# Mutating a minibinder against a Beggiatoa AIG2-like protein

The target was the gamma-glutamylcyclotransferase AIG2-like domain-containing protein from Beggiatoa.

Target sequence: MKPQEYLFVYGTLLKNMQHAMHQPITRYAEFIDTAHFQGKLYEVNGYPCAIYSPLTSEHVFGELYCLHQAEELFLLLDDYEGCSQRFPTPTEYIRQKMPVFSTTGQGVLAWIYLYNWKIHGLQRIYSGNYLHFTHQQIAV

Starting binder sequence: VDDEEKKLKELALKILEKLSKSGLTPEEQFLKFMRIFFGPDGLAFLEKYFDVDDSVILKLYELFNKFFEEQLKEEEEER

Predicted starting complex, target first:
């Protein structure tokens, strides 16, 4: 019997970004809380990309979901992100399990789509908050 | 329990050694290591051969995170 699965999103799949691929998330998962993981956030060609960071002071903020039908959701998301088994490596994103911390406490292991290509030259979003970053860009 | 963690640490060090010979920067090596070890294929392999669960995976993450943090600090001091 498989343990409970979780998904963390930090970019275009955030609820308030209203991307079409958020619809499968609402179908197969339940929103838990806002959360963060230990990482760095960048922007590439108008898209967010995050990587792991070993530094405890570096955070990427987003949303944590509990998956009711994880296998079904990941078939859709892995293929959408271009990182399912039918795509050649290295894919631009890869799904990776990371500790994710909600506002209420202990870390839970959640799946995250992390950037898999080189980050050299990409604009760093030091706040770690993609929604805030896009609001600043729009509100100029 | 502890013996499995020791074997997993030894496997992790072997992967890191191979990556050190790949021409990647140290940061790229750490990122690729985490992708291999905690990706879907890596975790499926671990669950199949080492009977690991989330508590073990969290312990391994904490151990590897501490190791990488120390490595990044050491590299900055050498510059």
């Amino acid at each position: 019997m498989k343990p409970q699965e979780y998904l963390f999103v930090y970019g275009t799949l955030l609820k308030n970004m209203q991307h079409a691929m958020h619809q499968p998330i609402t179908r197969y998962a339940e929103f838990i809380d806002t959360a963060h993981f230990q990482g760095k956030l960048y922007e590439v060609n108008g898209y967010p990309c995050a990587i792991y960071s070993p530094l405890t002071s570096e955070h990427v903020f987003g949303e944590l979901y509990c998956l009711h039908q994880a296998e079904e959701l990941f078939l859709l998301l892995d293929d959408y992100e271009g990182c399912s088994q039918r795509f050649p490596t290295p894919t631009e994103y890869i799904r990776q399990k990371m500790p994710v911390f909600s506002t209420t406490g202990q870390g839970v292991l959640a799946w995250i789509y992390l950037y898999n290509w080189k980050i050299h030259g990409l604009q760093r979003i030091y706040s770690g908050n993609y929604l805030h970053f896009t609001h600043q860009q729009i509100a100029v | 329990v502890d013996d499995e963690e020791k074997k997993l640490k030894e496997l992790a060090l072997k992967i890191l050694e191979k990556l050190s010979k790949s021409g990647l920067t140290p940061e790229e090596q750490f990122l690729k290591f985490m992708r291999i070890f905690f990706g879907p294929d890596g975790l499926a392999f671990l669950e199949k051969y080492f009977d690991v669960d989330d508590s073990v995976i969290l312990k391994l993450y904490e151990l590897f995170n501490k190791f990488f943090e120390e490595q990044l600090k050491e590299e900055e001091e050498e510059r």

All structures and binding outcomes here were computed, and none was measured in an experiment.

## 1. P40E, D51G and Y61W

In the starting binder, Pro40 rested on the target's Trp111, Asp51 had no steady contact, and Tyr61 lay against target residues Tyr52, Met98 and Pro99. The mutant ranked lower, so the start remained the working design.

Glu40 added a salt bridge to target Arg95 and Trp61 reached target Gln38, while binder Arg35 stopped packing against target Asn116. The new contacts brought no net benefit, and no single mutation could be blamed.

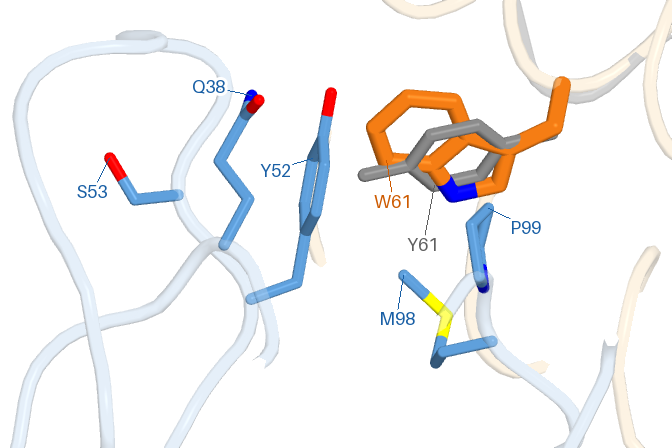
Y61W near target Gln38, Tyr52, Met98 and Pro99, with the old side chain gray, the new one orange and target residues blue. In every panel, a dashed line is a polar contact in that particular model; some don't hold up in repeat predictions, and the text doesn't count them.

## 2. L43A

Binder Leu43, in helix 3, sat against the target's Lys97 and Trp111. Computed binding went down with alanine, and the mutation was dropped.

The complex could no longer be modelled with confidence. A methyl group was probably too small to cover the tryptophan ring and the lysine's hydrocarbon stem.

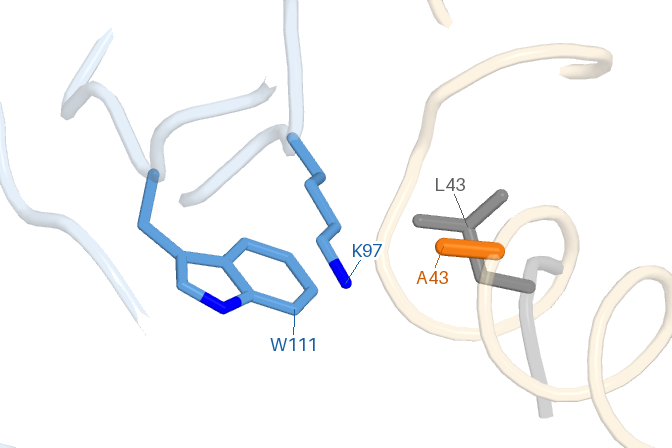
L43A beside target Lys97 and Trp111.

## 3. Y61W

Binder Tyr61, which met target Tyr52, Met98 and Pro99 from helix 4, was now changed alone. This mutant was superior by the score and became the working design.

Tryptophan kept the same partners, and its larger ring probably covered this hydrophobic patch more fully. Binder Arg35 again lost its packing with target Asn116, so mutant 1's setback pointed to P40E, D51G or both.

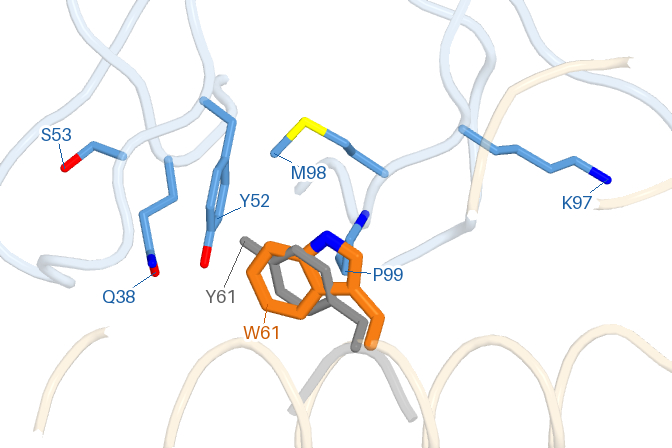
Y61W among target residues including Tyr52, Met98 and Pro99.

## 4. F30I and K73L

Binder Phe30 had no steady contact, and Lys73 only grazed the target's Leu55. The pair was expected to enhance affinity, and both mutations were carried forward.

Ile30 now met target Tyr52, while Leu73 remained marginal. Binder Leu31 and Arg35 also gained packing with target Ile51 and Asn116, respectively. Helix 2 may have seated better, although neither mutation was tested alone.

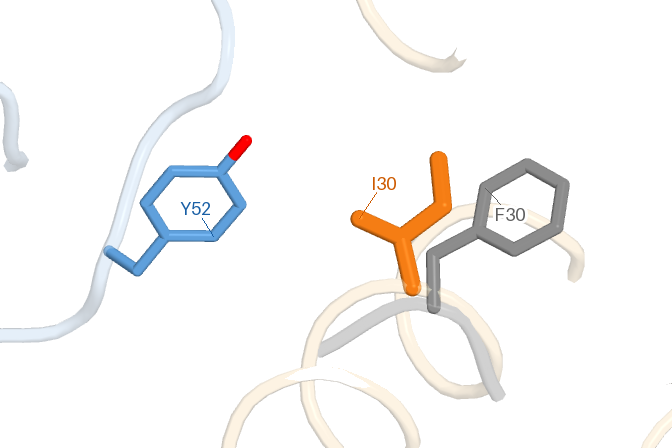
F30I next to target Tyr52.

## 5. M34L

Binder Met34, in helix 2, leaned on the target's Tyr52. With leucine there, computed binding fell sharply, and the working design kept methionine.

Leu34 still touched Tyr52, but binder Asn65 lost its packing against that ring. New contacts from helix 4 to target Leu55 and Thr56 did not compensate. Flexible, unbranched methionine may fit a space that branched leucine cannot.

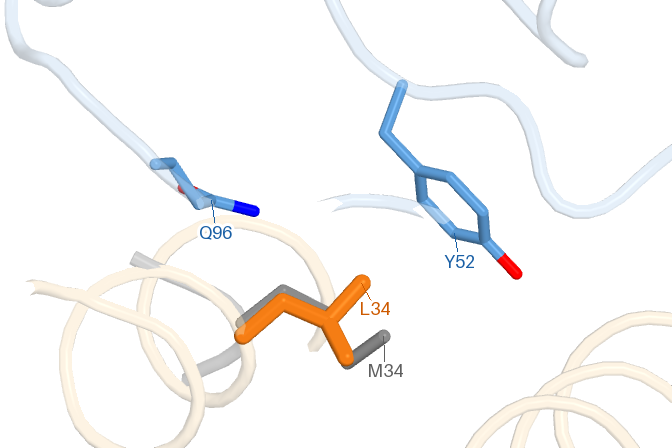
M34L with target Tyr52 and Gln96.

## 6. F38M and N65L

Binder Phe38 shared a backbone-to-backbone hydrogen bond with target Lys97. Binder Asn65 hydrogen-bonded to target Gln38 and Tyr52 and nestled against Tyr52 and Pro54. The mutant ranked far lower and was discarded.

No reliable binding arrangement emerged. Leucine cannot make asparagine's side-chain hydrogen bonds, but losing the phenylalanine ring could have mattered as much.

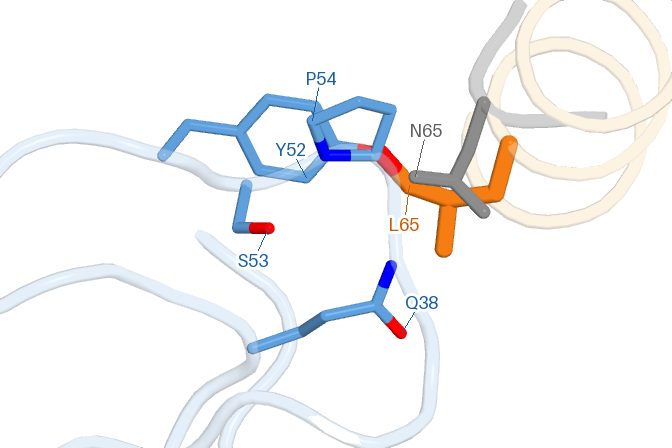
N65L near target Gln38, Tyr52, Ser53 and Pro54.

## 7. V1M, E69Q and L72V

Binder Val1 had no steady contact, while Glu69 and Leu72 both lay against the target's Pro54. Computed binding went up, making this the working design.

Met1 stayed unengaged and Gln69 kept Pro54. Val72 touched both Pro54 and target Leu55, and binder Leu73 settled onto Leu55, although Asn65 let go of Pro54. The shorter valine may have let helix 4 fit this loop better, but its contribution was not isolated.

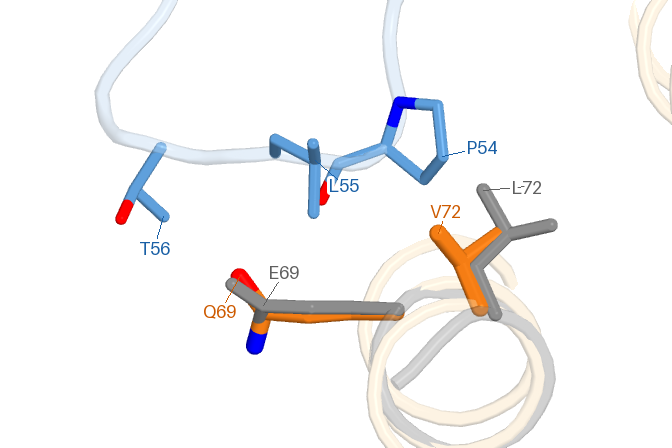
E69Q and L72V beside target Pro54, Leu55 and Thr56.

## 8. Q69N

Binder Gln69, resting on target Pro54, was shortened to asparagine. The ranking hardly moved, and glutamine stayed.

Asn69 hydrogen-bonded to the backbone of Pro54, while binder Leu73 lost its hold on target Leu55. Gain and loss may have cancelled.

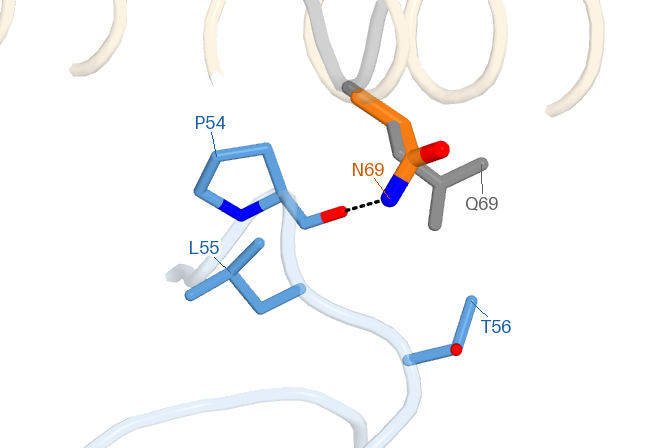
Q69N with target Pro54, Leu55 and Thr56.

## 9. M34L, E62Q and Q69E

Binder Met34 contacted target Tyr52, Gln69 contacted target Pro54, and Glu62 had no regular partner. This combination was expected to reduce affinity greatly and was rejected.

The mutated positions kept the same contacts, which left the drop unexplained. M34L was the likeliest cause, given its large cost alone in mutant 5.

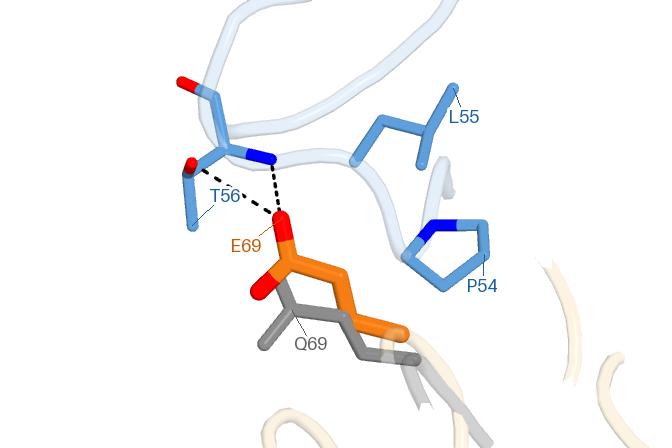
Q69E near target Pro54, Leu55 and Thr56.

## 10. L24I, M34I and L43M

Binder Leu24 made no lasting contact, Met34 met target Tyr52, and Leu43 met target Lys97 and Trp111. The mutant was inferior by the score, so mutant 7 remained the working design.

Ile34 and Met43 retained those partners, and the salt bridge to target Lys97 passed from binder Asp54 to Glu47. Another branched residue at position 34 was a plausible, unproven cause.

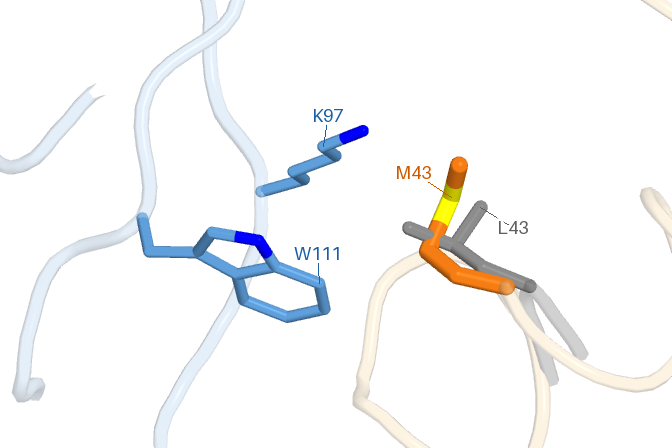
L43M against target Lys97 and Trp111.

## 11. L24F, E28Q and R35S

Binder Leu24 was unengaged, and Glu28 formed a salt bridge with target Lys118. Binder Arg35 lay along target Ile94 and Asn116, hydrogen-bonding to Asn116 and the Tyr115 backbone. Computed binding was essentially unchanged, and none of the mutations was kept.

Gln28 and Ser35 only brushed the target, but binder Lys32 picked up a hydrogen bond to Asn116. That may have compensated, or the lost polar contacts may have contributed little.

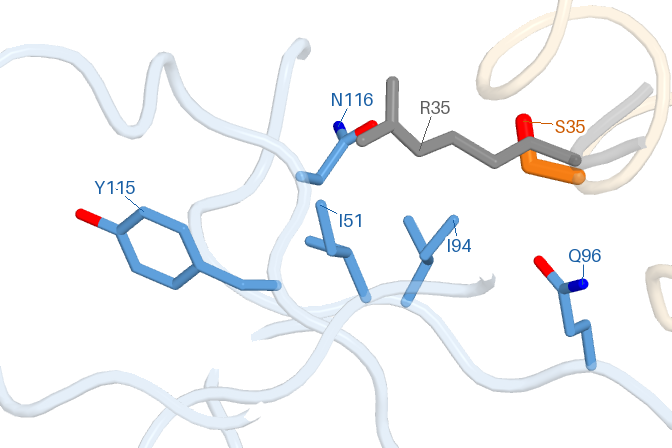
R35S near target Ile94, Gln96, Tyr115 and Asn116.

## 12. F68W

Binder Phe68 made only glancing contact with target Tyr52 and Pro54. Tryptophan ranked about level with it and was not adopted.

The bigger ring sat more fully on Pro54, but extra contact here apparently added little.

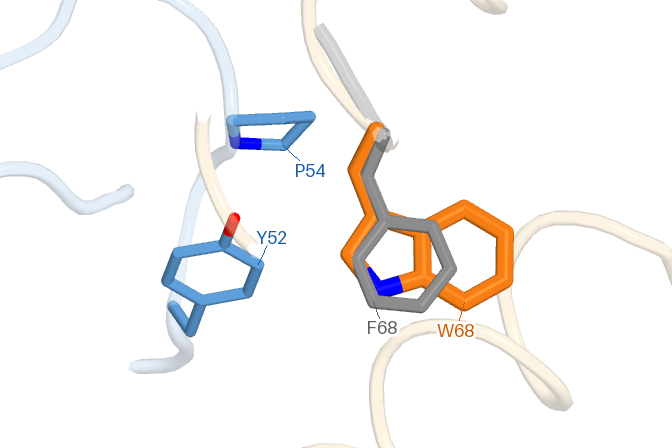
F68W with target Tyr52 and Pro54.

## 13. F38M, F68Y and E76V

Binder Phe38 held its backbone hydrogen bond to target Lys97, Phe68 skimmed target Tyr52 and Pro54, and Glu76 skimmed target Leu55. Computed binding went down steeply, and the mutant was set aside.

Met38 and Val76 had no steady contacts, and Tyr68 just reached Pro54. Binder Arg35 lost its bond to target Tyr115 and its packing with Asn116, and binder Trp61 lost target Met98. F38M, shared with mutant 6, was the main suspect: the ring may hold the binder's backbone in position for hydrogen bonding.

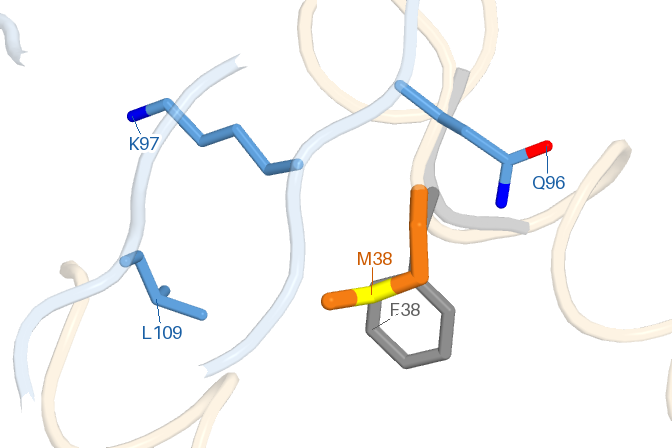
F38M near target Gln96, Lys97 and Leu109.

## 14. E17A, P26L and Q69E

Binder Glu17 and Pro26 had no stable target contacts, and Gln69 touched target Pro54. The mutant scored much like the working design, which was retained.

Ala17 and Leu26 remained unengaged, and Glu69 kept Pro54, suggesting that charge at position 69 mattered little.

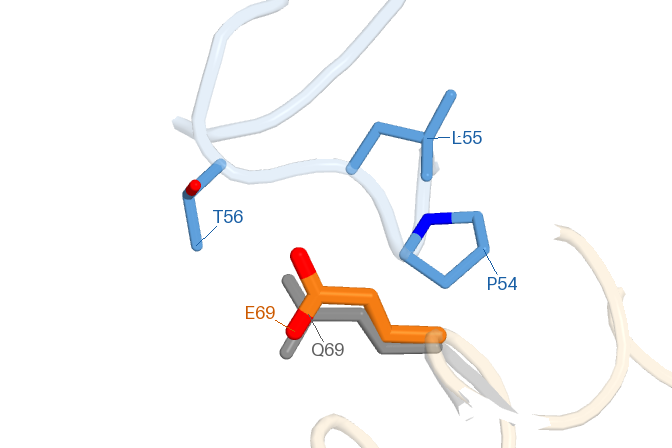
Q69E beside target Pro54, Leu55 and Thr56.

## 15. K14E and Q69E

Binder Lys14, in helix 1, had no steady partner, while Gln69 lay on target Pro54. No real change in affinity was predicted, and neither mutation was carried forward.

Contacts stayed the same. This further suggested that Q69E had not caused mutant 9's fall, nor E69Q mutant 7's gain.

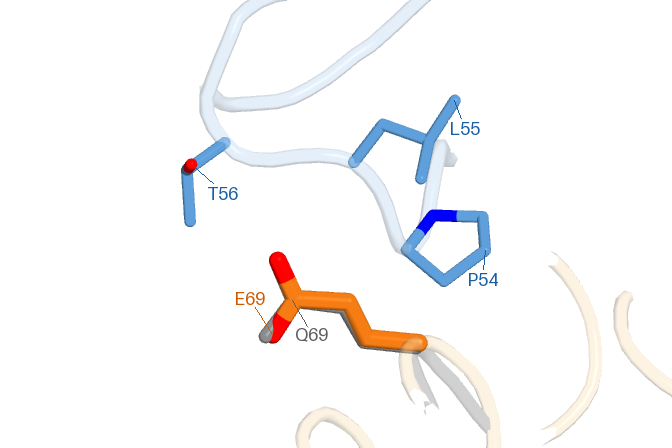
Q69E alongside target Pro54, Leu55 and Thr56.

## 16. D54A, L58Y and L73I

Binder Asp54 formed a salt bridge with target Lys97 and touched Leu109. Binder Leu58 met target Pro99 and Leu109, and Leu73 met target Leu55. The ranking held roughly steady, so the working design stood.

Ala54 lost the bridge and Ile73 loosened, while Tyr58 extended to target Gly107 and Val108. Its broader contact may have offset those losses.

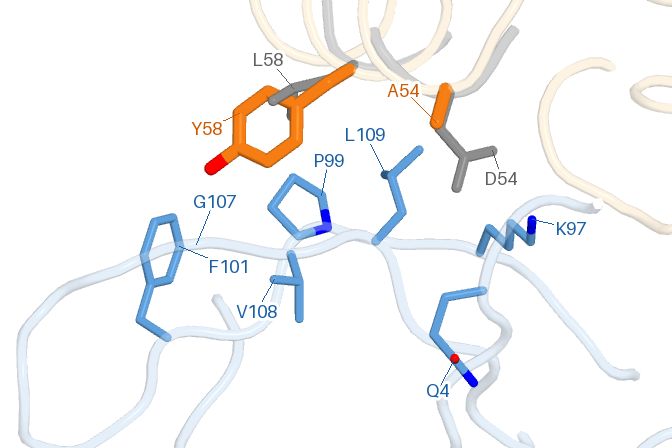
L58Y and D54A near target Lys97, Pro99, Gly107, Val108 and Leu109.

## 17. I30V, P40I and L73E

Binder Ile30 touched target Tyr52, Pro40 touched target Arg95 and Trp111, and Leu73 touched target Leu55. Computed binding stayed about the same, and the mutations were not kept.

Val30 and Ile40 preserved their contacts, probably because they remained nonpolar. Glu73 lost Leu55, suggesting that this contact was dispensable.

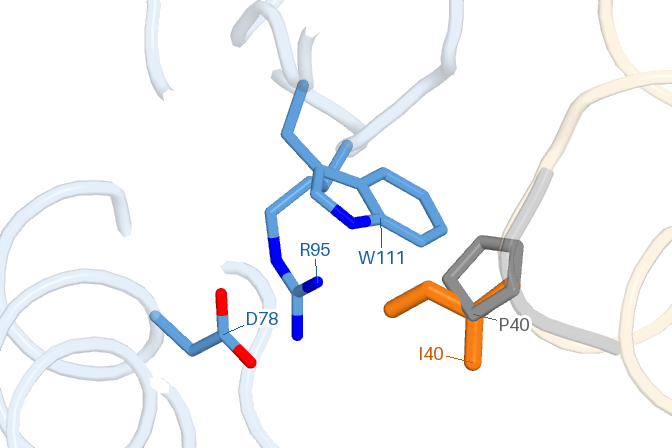
P40I with target Asp78, Arg95 and Trp111.

## The final design and what the target favors

Mutant 7 was the overall best and ranked far above the start, with a confidently predicted interface. It carried V1M, F30I, Y61W, E69Q, L72V and K73L.

Final binder sequence: MDDEEKKLKELALKILEKLSKSGLTPEEQILKFMRIFFGPDGLAFLEKYFDVDDSVILKLWELFNKFFQEQVLEEEEER

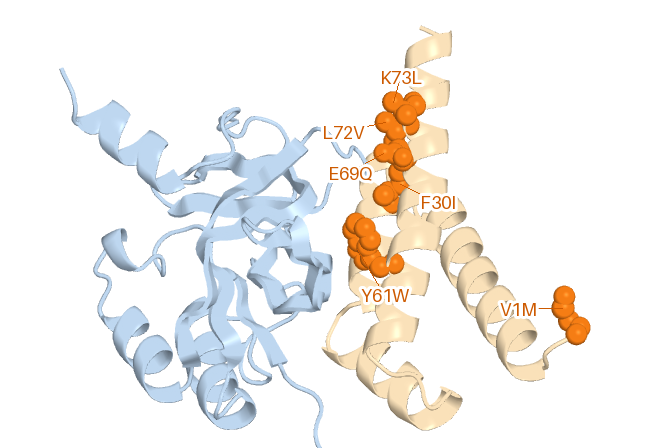
The final complex, with the target pale blue, the binder pale orange and side chains that differ from the start as orange spheres.

The predictions favor nonpolar cover around the target's Tyr52: tryptophan at binder position 61, also spanning target Met98 and Pro99, unbranched methionine at 34, and probably isoleucine or valine at 30. They also favor a substantial hydrophobic residue such as Leu43 against target Lys97 and Trp111. Binder Phe38, with its backbone bond to Lys97, and Asn65, bonded to target Gln38 and Tyr52, appear worth preserving, though neither was changed alone.

At the target's Pro54–Leu55 loop, binder Val72 accompanied a predicted gain, while positions 68, 69 and 73 tolerated substitutions. Added salt bridges or hydrogen bonds did not by themselves signal better computed binding. The predictions argue most clearly against leucine at binder position 34 and alanine at 43, and less directly against methionine at 38.